The starting design was a 91-residue minibinder that laid three helices against a SUKH-3 domain containing protein from Streptomyces.

Target sequence: MGAEIPKSVVEEWLRSHGWSPERDIGDQADRLIAERVEDSTRQGHPLRPSEASVRFLHSFGGLDLAYPETPEIRWIVDPTVGYEGDAAEFAEFSEDLGRPLFPVGGETSEAGFLLMDDLGRCFYQHWSGRYYVGEDAWGAFAKRLRGTLMQDAEDFYV

Starting binder sequence: GIKRFFAGLKSLSPKKRKKKLKKMFKRLTKDMTMRIKFHKENKEKVEKGEEPDPKFLKTKDSFDSIIKNDPEGLVEIIKQYKEAKKEEAKE

A model of the two together, with the target as the first chain:
């Protein structure tokens, strides 16, 4: 278990990808959220965005975040990335967690998806398991930059 | 690579490790089936000049997972399952 990545390092990384504290992509975030909601509803598993996920997507949506140590792996901050059948997987995870989850992007080269609950906590869904990543976006960014083993999400089921 | 997703399994007993690996195998094969079908259907649409599912255009690099990481994951699951089975037999 390694030390947490300092917030200043996370911020420098985000800024290098075009992020700033004032960033808000406005209507673009709302359109992406609506597109994901529509698609997930069509799949038979409506997903509900939370205030936390909406705020996250307004600030970070549209970024393509390349990790310094493994730049071929990127967090594509777009709730609409996915595949046919993904809504059922996210809905099942949400049911087990006992909290609504909304996708906030994917590491699509790894078939991994980042999700945010209504408390702003971040999780990662992959065929190998379901993981807790951080209590908020900053914790999640720091954990992903470190690239270490994520905690099993089962520890957070209610 | 996919090996990071196997970290920590060795800390489990052979019986628990077998159970988790079976669950991983079931999920991976299900996810592979869905993603392979999605990719094939949309590749055919593009080849015919039809509009693919918008998700296909946003996740084209997920095909690298289908052809590389997913098969590597299956091989590793099978390998570790056999190892756990051998360890359990010694108990």
């Amino acid at each position: 278990m390694g030390a947490e990545i300092p917030k200043s390092v996370v911020e420098e990384w985000l800024r290098s990808h075009g992020w700033s504290p004032e960033r808000d992509i406005g209507d673009q975030a709302d359109r992406l959220i609506a597109e994901r909601v529509e698609d997930s509803t069509r799949q038979g598993h409506p997903l509900r965005p939370s205030e936390a996920s909406v705020r996250f997507l307004h600030s970070f949506g549209g970024l393509d975040l390349a990790y310094p140590e493994t730049p071929e792996i990127r967090w594509i901050v777009d709730p609409t990335v996915g595949y046919e059948g993904d809504a059922a997987e996210f809905a099942e995870f949400s049911e087990d967690l006992g909290r609504p989850l909304f996708p906030v992007g994917g590491e699509t080269s790894e078939a991994g998806f980042l999700l945010m609950d209504d408390l702003g906590r971040c999780f990662y869904q992959h065929w190998s398991g379901r993981y807790y990543v951080g209590e908020d976006a900053w914790g999640a960014f720091a954990k992903r930059l470190r690239g270490t083993l994520m905690q099993d999400a089962e520890d957070f089921y209610v | 690579g996919i090996k990071r997703f196997f970290a920590g399994l060795k800390s489990l007993s052979p019986k628990k490790r077998k159970k988790k690996l079976k669950k991983m195998f079931k999920r991976l094969t299900k996810d592979m089936t869905m993603r392979i079908k999605f990719h094939k259907e949309n590749k055919e649409k593009v080849e015919k000049g039809e509009e693919p599912d918008p998700k296909f255009l946003k996740t084209k690099d997920s095909f690298d997972s289908i052809i590389k990481n997913d098969p590597e994951g299956l091989v590793e699951i099978i390998k570790q399952y056999k190892e756990a089975k051998k360890e359990e037999a010694k108990e």

On binder helix 1, R4 paired with target E107 and E110, F5 nestled among target Y124, H126, S128, Y131 and M150, and F6 rested on target W127. Helix 2 ran from that tryptophan past target E89 to Y83. Helix 3 offered K55 and K58 to target D39 and D78, then followed the target loop at T108 and S109. All structures and effects described here were computed, and none was measured.

## Trial 1: M24->L/S62->L

The M24->L/S62->L variant was predicted to bind far worse than the starting design. Binder M24 in helix 2 had touched target S128, and S62 in helix 3 had touched target T108. A branched leucine may have fitted poorly at either site, but the variant yielded no reliable pose to show which.

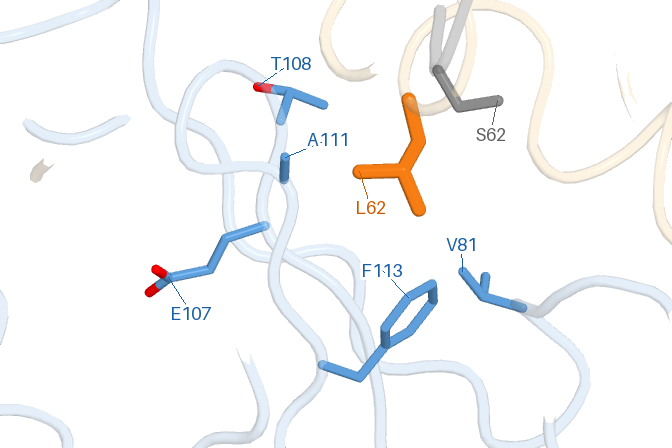
S62->L near target T108 and F113, with the old side chain in gray, the new one in orange and target residues in blue. Dashes in these pictures mark polar contacts in a single prediction; a bond that most other predictions lack is treated as absent in the text.

## Trial 2: R27->N/D70->L

R27->N/D70->L seemed to enhance predicted affinity, and the variant became the running best. In helix 2, asparagine kept the arginine's contact with target W127, giving up a salt bridge to target E89 but escaping the like charge of target R130. Position 70 only grazed W127 before and after. Binder D31 and R35 gained hydrogen bonds to target Y83 and the A111 backbone, respectively. Relief of repulsion may have helped, though neither mutation was tested alone.

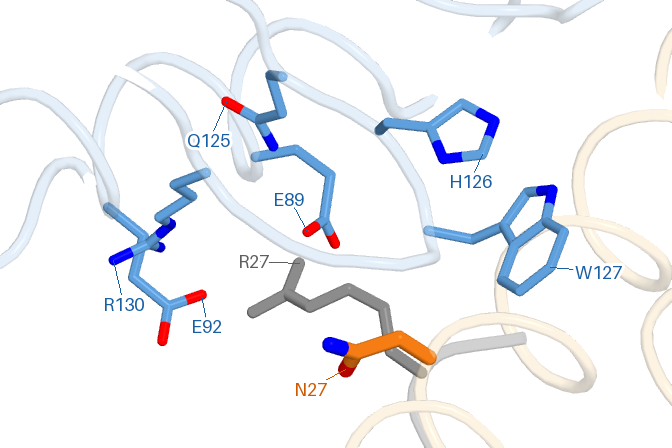
R27->N among target E89, W127 and R130.

## Trial 3: G8->P/F38->W

What G8->P/F38->W did to predicted binding was weaken it. Proline gave helix 1 a new contact with target M150, while tryptophan in helix 2 covered target Y83 and E84 as phenylalanine had. However, binder R4 and F5 both lost target E110, perhaps because proline, lacking a backbone amide hydrogen, disturbed their helix.

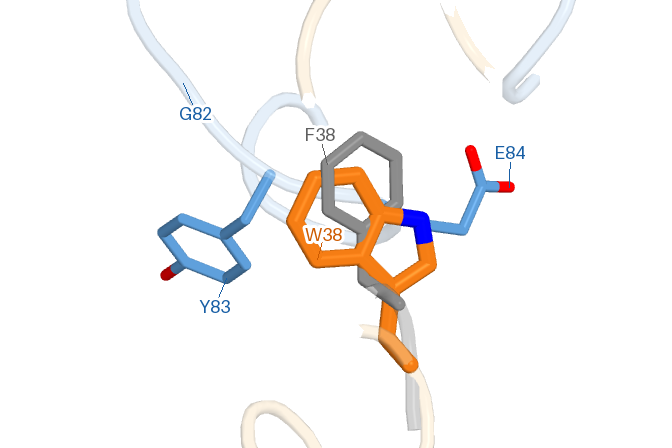
F38->W beside target Y83 and E84.

## Trial 4: R4->V/A7->P

The R4->V/A7->P change badly hurt predicted binding. Valine could not replace the arginine's salt bridges to target E107 and E110, and proline only brushed target L149, where alanine had packed. Binder F6 also left target W127. Both the missing charge and a distorted helix 1 were plausible causes.

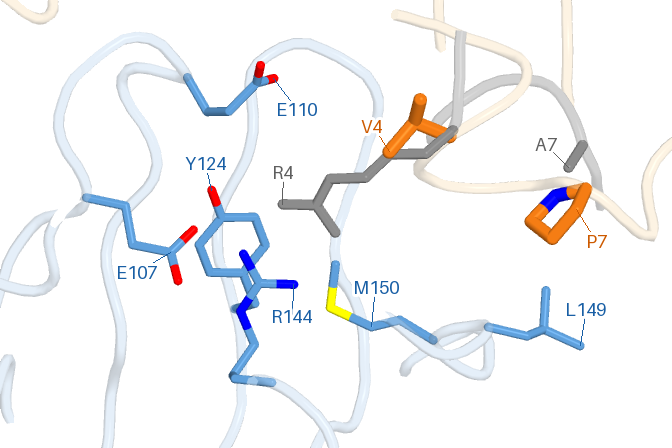
R4->V/A7->P near target E107, E110 and L149.

## Trial 5: R4->K/F5->Y

With R4->K/F5->Y, predicted affinity held roughly steady, and the running best was retained. Lysine kept the salt bridge to target E110, though not to E107. Tyrosine preserved the phenylalanine's packing, reached target Y131 and hydrogen-bonded to target E110 and Y124. The pair conserved a positive charge and an aromatic ring, which may explain why it was tolerated.

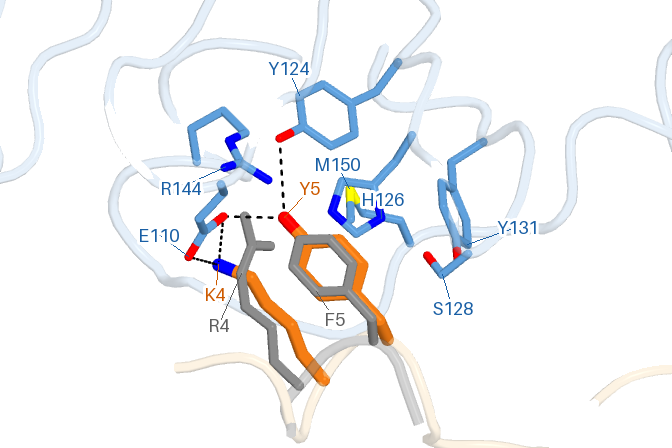
R4->K/F5->Y among target E110, Y124, H126 and Y131.

## Trial 6: K30->R/F38->P

Applied to the running best, K30->R/F38->P disfavored binding in the prediction. Arginine maintained the lysine's salt bridge to target E89 and added packing there. Proline abandoned the contacts of F38 with target Y83 and E84, making the lost ring, or strain in helix 2, the likelier explanation.

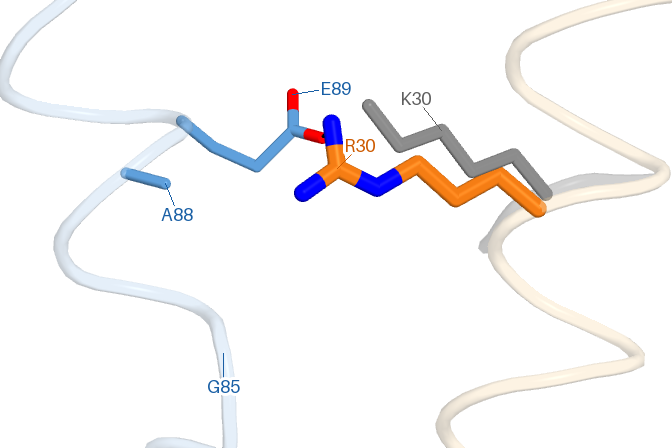
K30->R beside target E89.

## Trial 7: R35->Y/S62->Y

The R35->Y/S62->Y variant was expected to bind less well. Binder Y35 stayed on target Y83 but lacked the arginine's hydrogen bond to the target A111 backbone. Y62 spread beyond target T108 to E107, A111 and F113, while binder I66 lost T108 and S109. The large ring may have gained its contacts at its neighbor's expense.

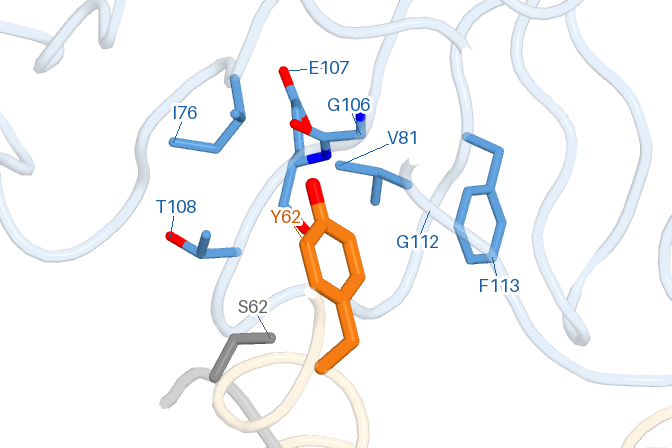
S62->Y among target E107, T108 and F113.

## Trial 8: R4->T/R35->S

R4->T/R35->S appeared to diminish predicted affinity sharply. Threonine lost the salt bridges to target E107 and E110 and merely skimmed target L149. Serine held neither target Y83 nor the A111 backbone, and binder F38 also slipped off Y83. Short, neutral side chains presumably could not span the gaps that the arginines had crossed.

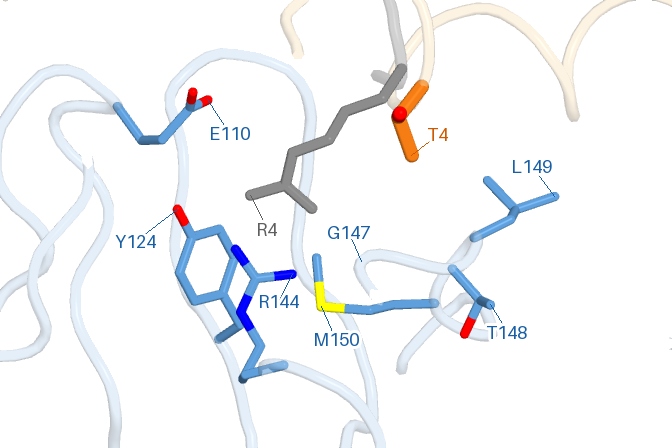
R4->T near target E110, R144 and L149.

## Trial 9: R4->F/L70->P

The modelled effect of R4->F/L70->P was to weaken binding. Phenylalanine traded the salt bridges to target E107 and E110 for packing on target L149 and M150. Proline in helix 3 removed a marginal contact with target W127. Binder F5 and F6 also lost contacts, suggesting that helix 1 had shifted, although the proline could have shared the blame.

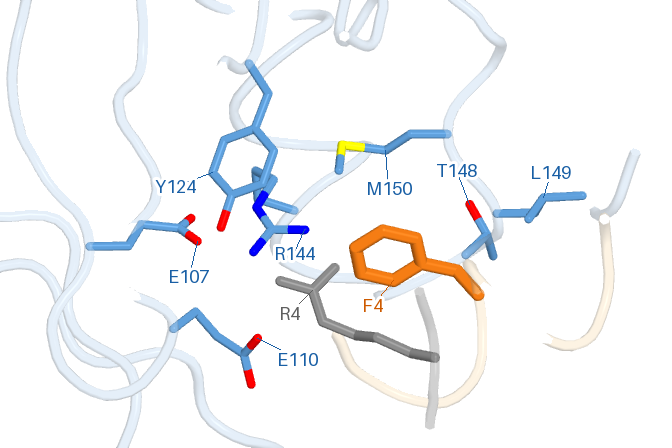
R4->F near target E110, L149 and M150.

## Trial 10: F5->Y/G73->D

The F5->Y/G73->D change hurt predicted binding. Tyrosine again hydrogen-bonded to target E110 and Y124. In helix 3, aspartate pressed against target W127, which glycine had scarcely reached, and binder F6 lost that ring. Since Y5 had been tolerated in trial 5, a carboxylate against the largely nonpolar indole was the stronger suspect.

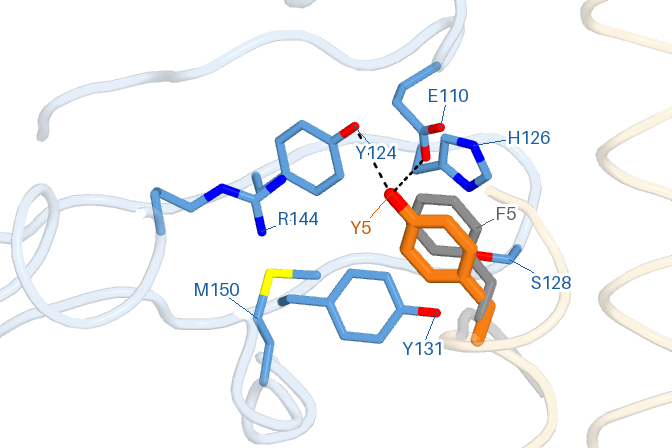
F5->Y among target E110, Y124 and H126.

## Trial 11: F6->T/N69->H

When the binder was modified by F6->T/N69->H, its computed affinity fell steeply. Threonine lost the phenylalanine's packing on target W127, and histidine lost the asparagine's hydrogen bond to the target S109 backbone. Neither found a stable partner. Binder I2 moved onto W127, but apparently could not compensate.

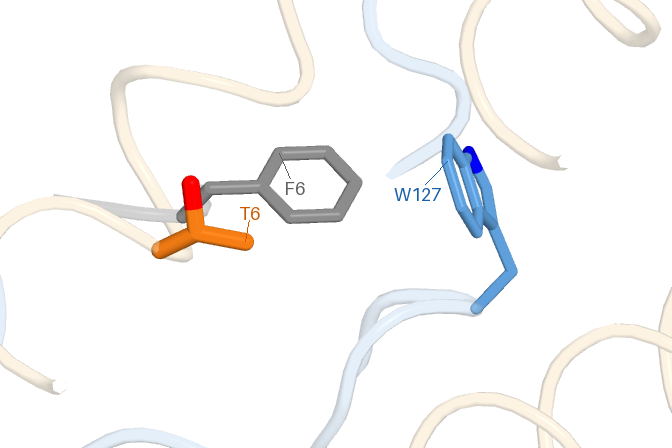
F6->T beside target W127.

## Trial 12: F6->M/K58->D

Introduced into the running best, F6->M/K58->D strongly disfavored predicted binding. Methionine, though hydrophobic, did not hold target W127 as phenylalanine had. Aspartate in helix 3 forfeited the lysine's salt bridge to target D78, hydrogen bond to T80 and packing on V81. A negative charge probably suited this acidic region poorly, but the two losses could not be separated.

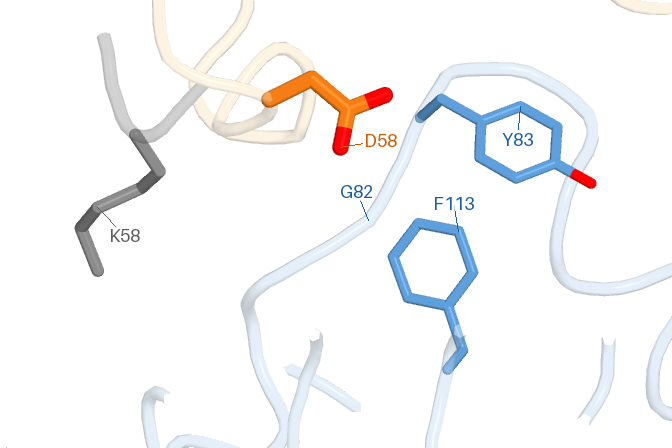
K58->D near target G82, Y83 and F113, with the old binder laid onto the new pose.

## Trial 13: K20->R/S65->E

The K20->R/S65->E variant was predicted to bind about as well as the running best, which stayed in place. Arginine in helix 2 inherited the salt bridge to target D152, and glutamate in helix 3 lay against target S109 as serine had. The preserved contacts were consistent with the neutral result.

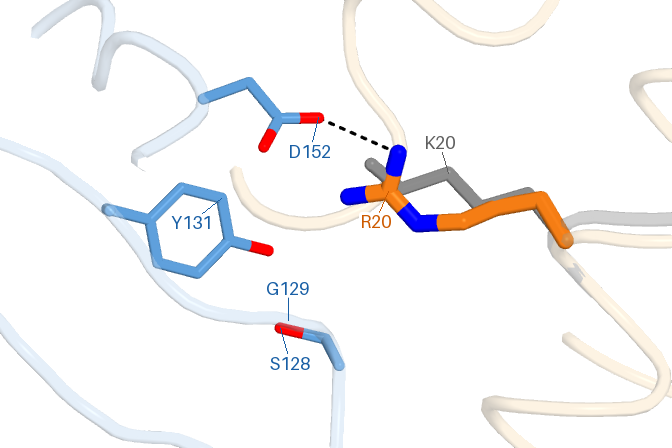
K20->R beside target D152.

## Trial 14: K55->V/T59->L

K55->V/T59->L seemed to lower computed affinity. In helix 3, K55 had paired with target D39 and lain along G82 and Y83, whereas valine touched only target V81. Position 59 switched from V81 to target I76. Binder D31, R35 and F38 all lost Y83, so the new hydrophobic contacts may have come at the cost of that whole patch.

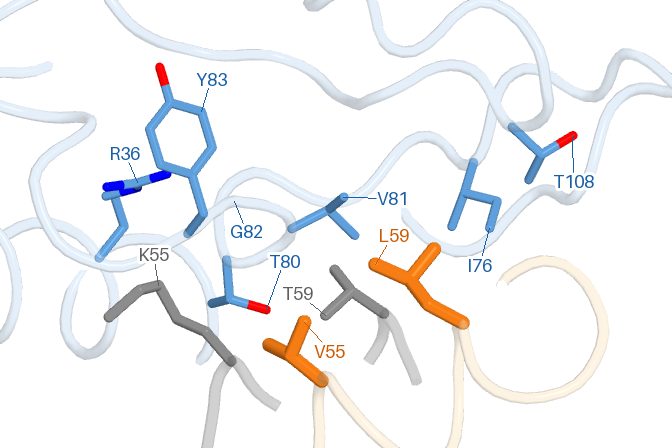
K55->V/T59->L near target I76, V81 and Y83.

## Trial 15: D31->E/N69->M

What D31->E/N69->M did to predicted binding was strengthen it, and this variant became the running best. In helix 2, glutamate packed against target Y83 where aspartate had hydrogen-bonded. In helix 3, methionine exchanged a hydrogen bond to the target S109 backbone for packing on target E110, A111 and W127. Binder K55 also gained a salt bridge to target E84. Longer, flexible side chains may have filled the interface better, though their separate contributions were unknown.

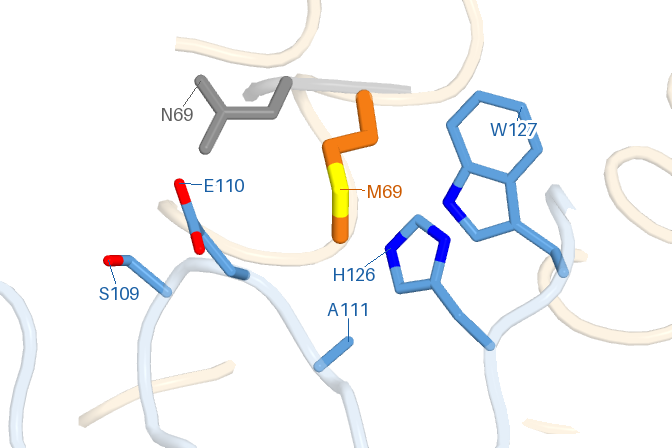
N69->M among target E110, A111 and W127.

## Trial 16: F38->W/S62->D

The F38->W/S62->D change was very damaging to predicted binding. Tryptophan this time failed to keep the phenylalanine's hold on target Y83 and E84. Aspartate stayed on target T108 and added a hydrogen bond to the S109 backbone, but brought negative charge to an already acidic loop. Either could have been responsible.

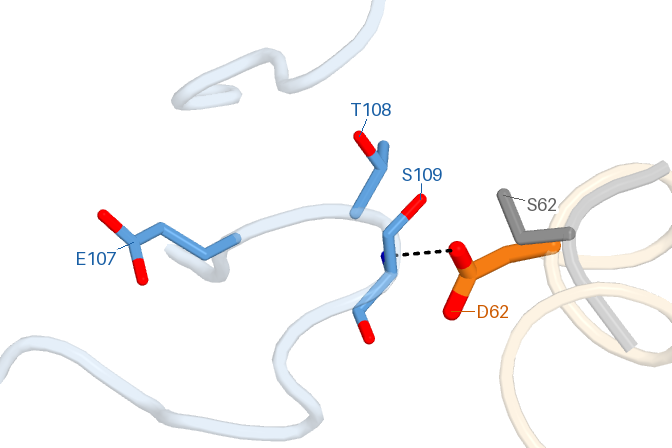
S62->D beside target E107, T108 and S109.

## Trial 17: R4->K/K55->R

With R4->K/K55->R, the binder's modelled affinity fell. K4 kept the salt bridge to target E110. R55 kept those to target D39 and E84, replacing packing on target Y83 with a hydrogen bond to its backbone. Binder D53 lost its salt bridge to target R42, and F5 lost target M150, but these modest changes did not clearly explain the decline.

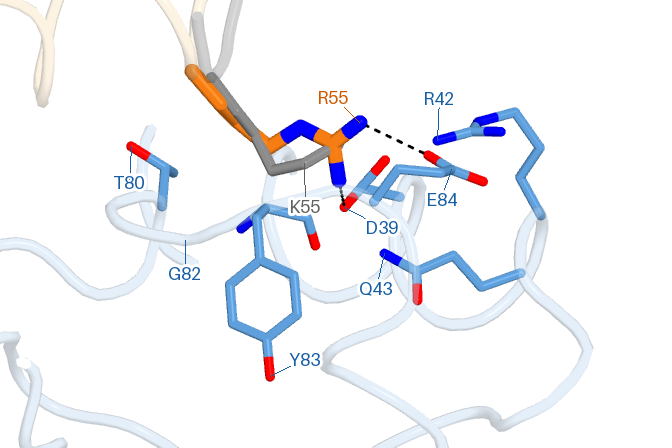
K55->R among target D39, R42, Y83 and E84.

## What the target favored

The best design overall came from trial 15. It carried R27->N/D31->E/N69->M/D70->L and was predicted to bind far better than the start, with a confidently modelled interface.

Final binder sequence: GIKRFFAGLKSLSPKKRKKKLKKMFKNLTKEMTMRIKFHKENKEKVEKGEEPDPKFLKTKDSFDSIIKMLPEGLVEIIKQYKEAKKEEAKE

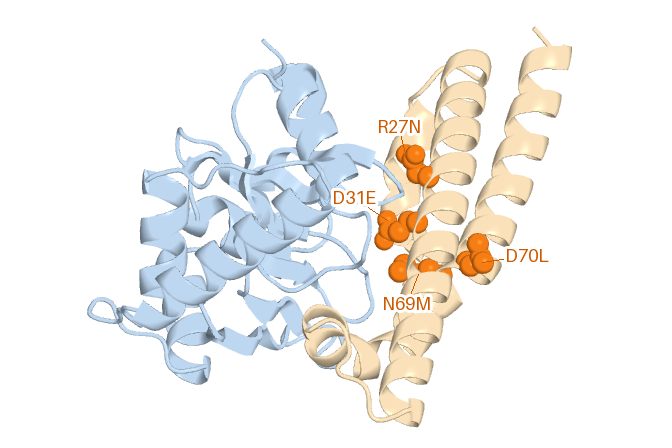
The final complex, with the target in pale blue, the binder in pale orange and side chains that differ from the start as orange spheres.

Because mutations came in pairs, each positional preference remained an inference. The predictions favored positive side chains facing the target's acids: binder R4 at E110, K30 at E89, K55 at D39 and E84, and K58 at D78. Binder position 27, near target R130, was the exception, with neutral asparagine part of an improved pair.

They also favored an aromatic ring at binder position 5, against target Y124 and H126, and phenylalanines at positions 6 and 38, against target W127 and Y83. Binder N27, L28 and a flexible, nonpolar M69 completed the packing around W127, while the long side chains of E31, M34 and R35 covered Y83. Small, neutral serine was never bettered at binder position 62.

The predictions argued against prolines within the binder's helices, uncharged residues at positions 4 and 55, tryptophan at 38, bulk at 62, and aspartate at 58, 62 or 73. Added contacts often failed to improve predicted binding when established ones around target W127, Y83 or E110 were lost.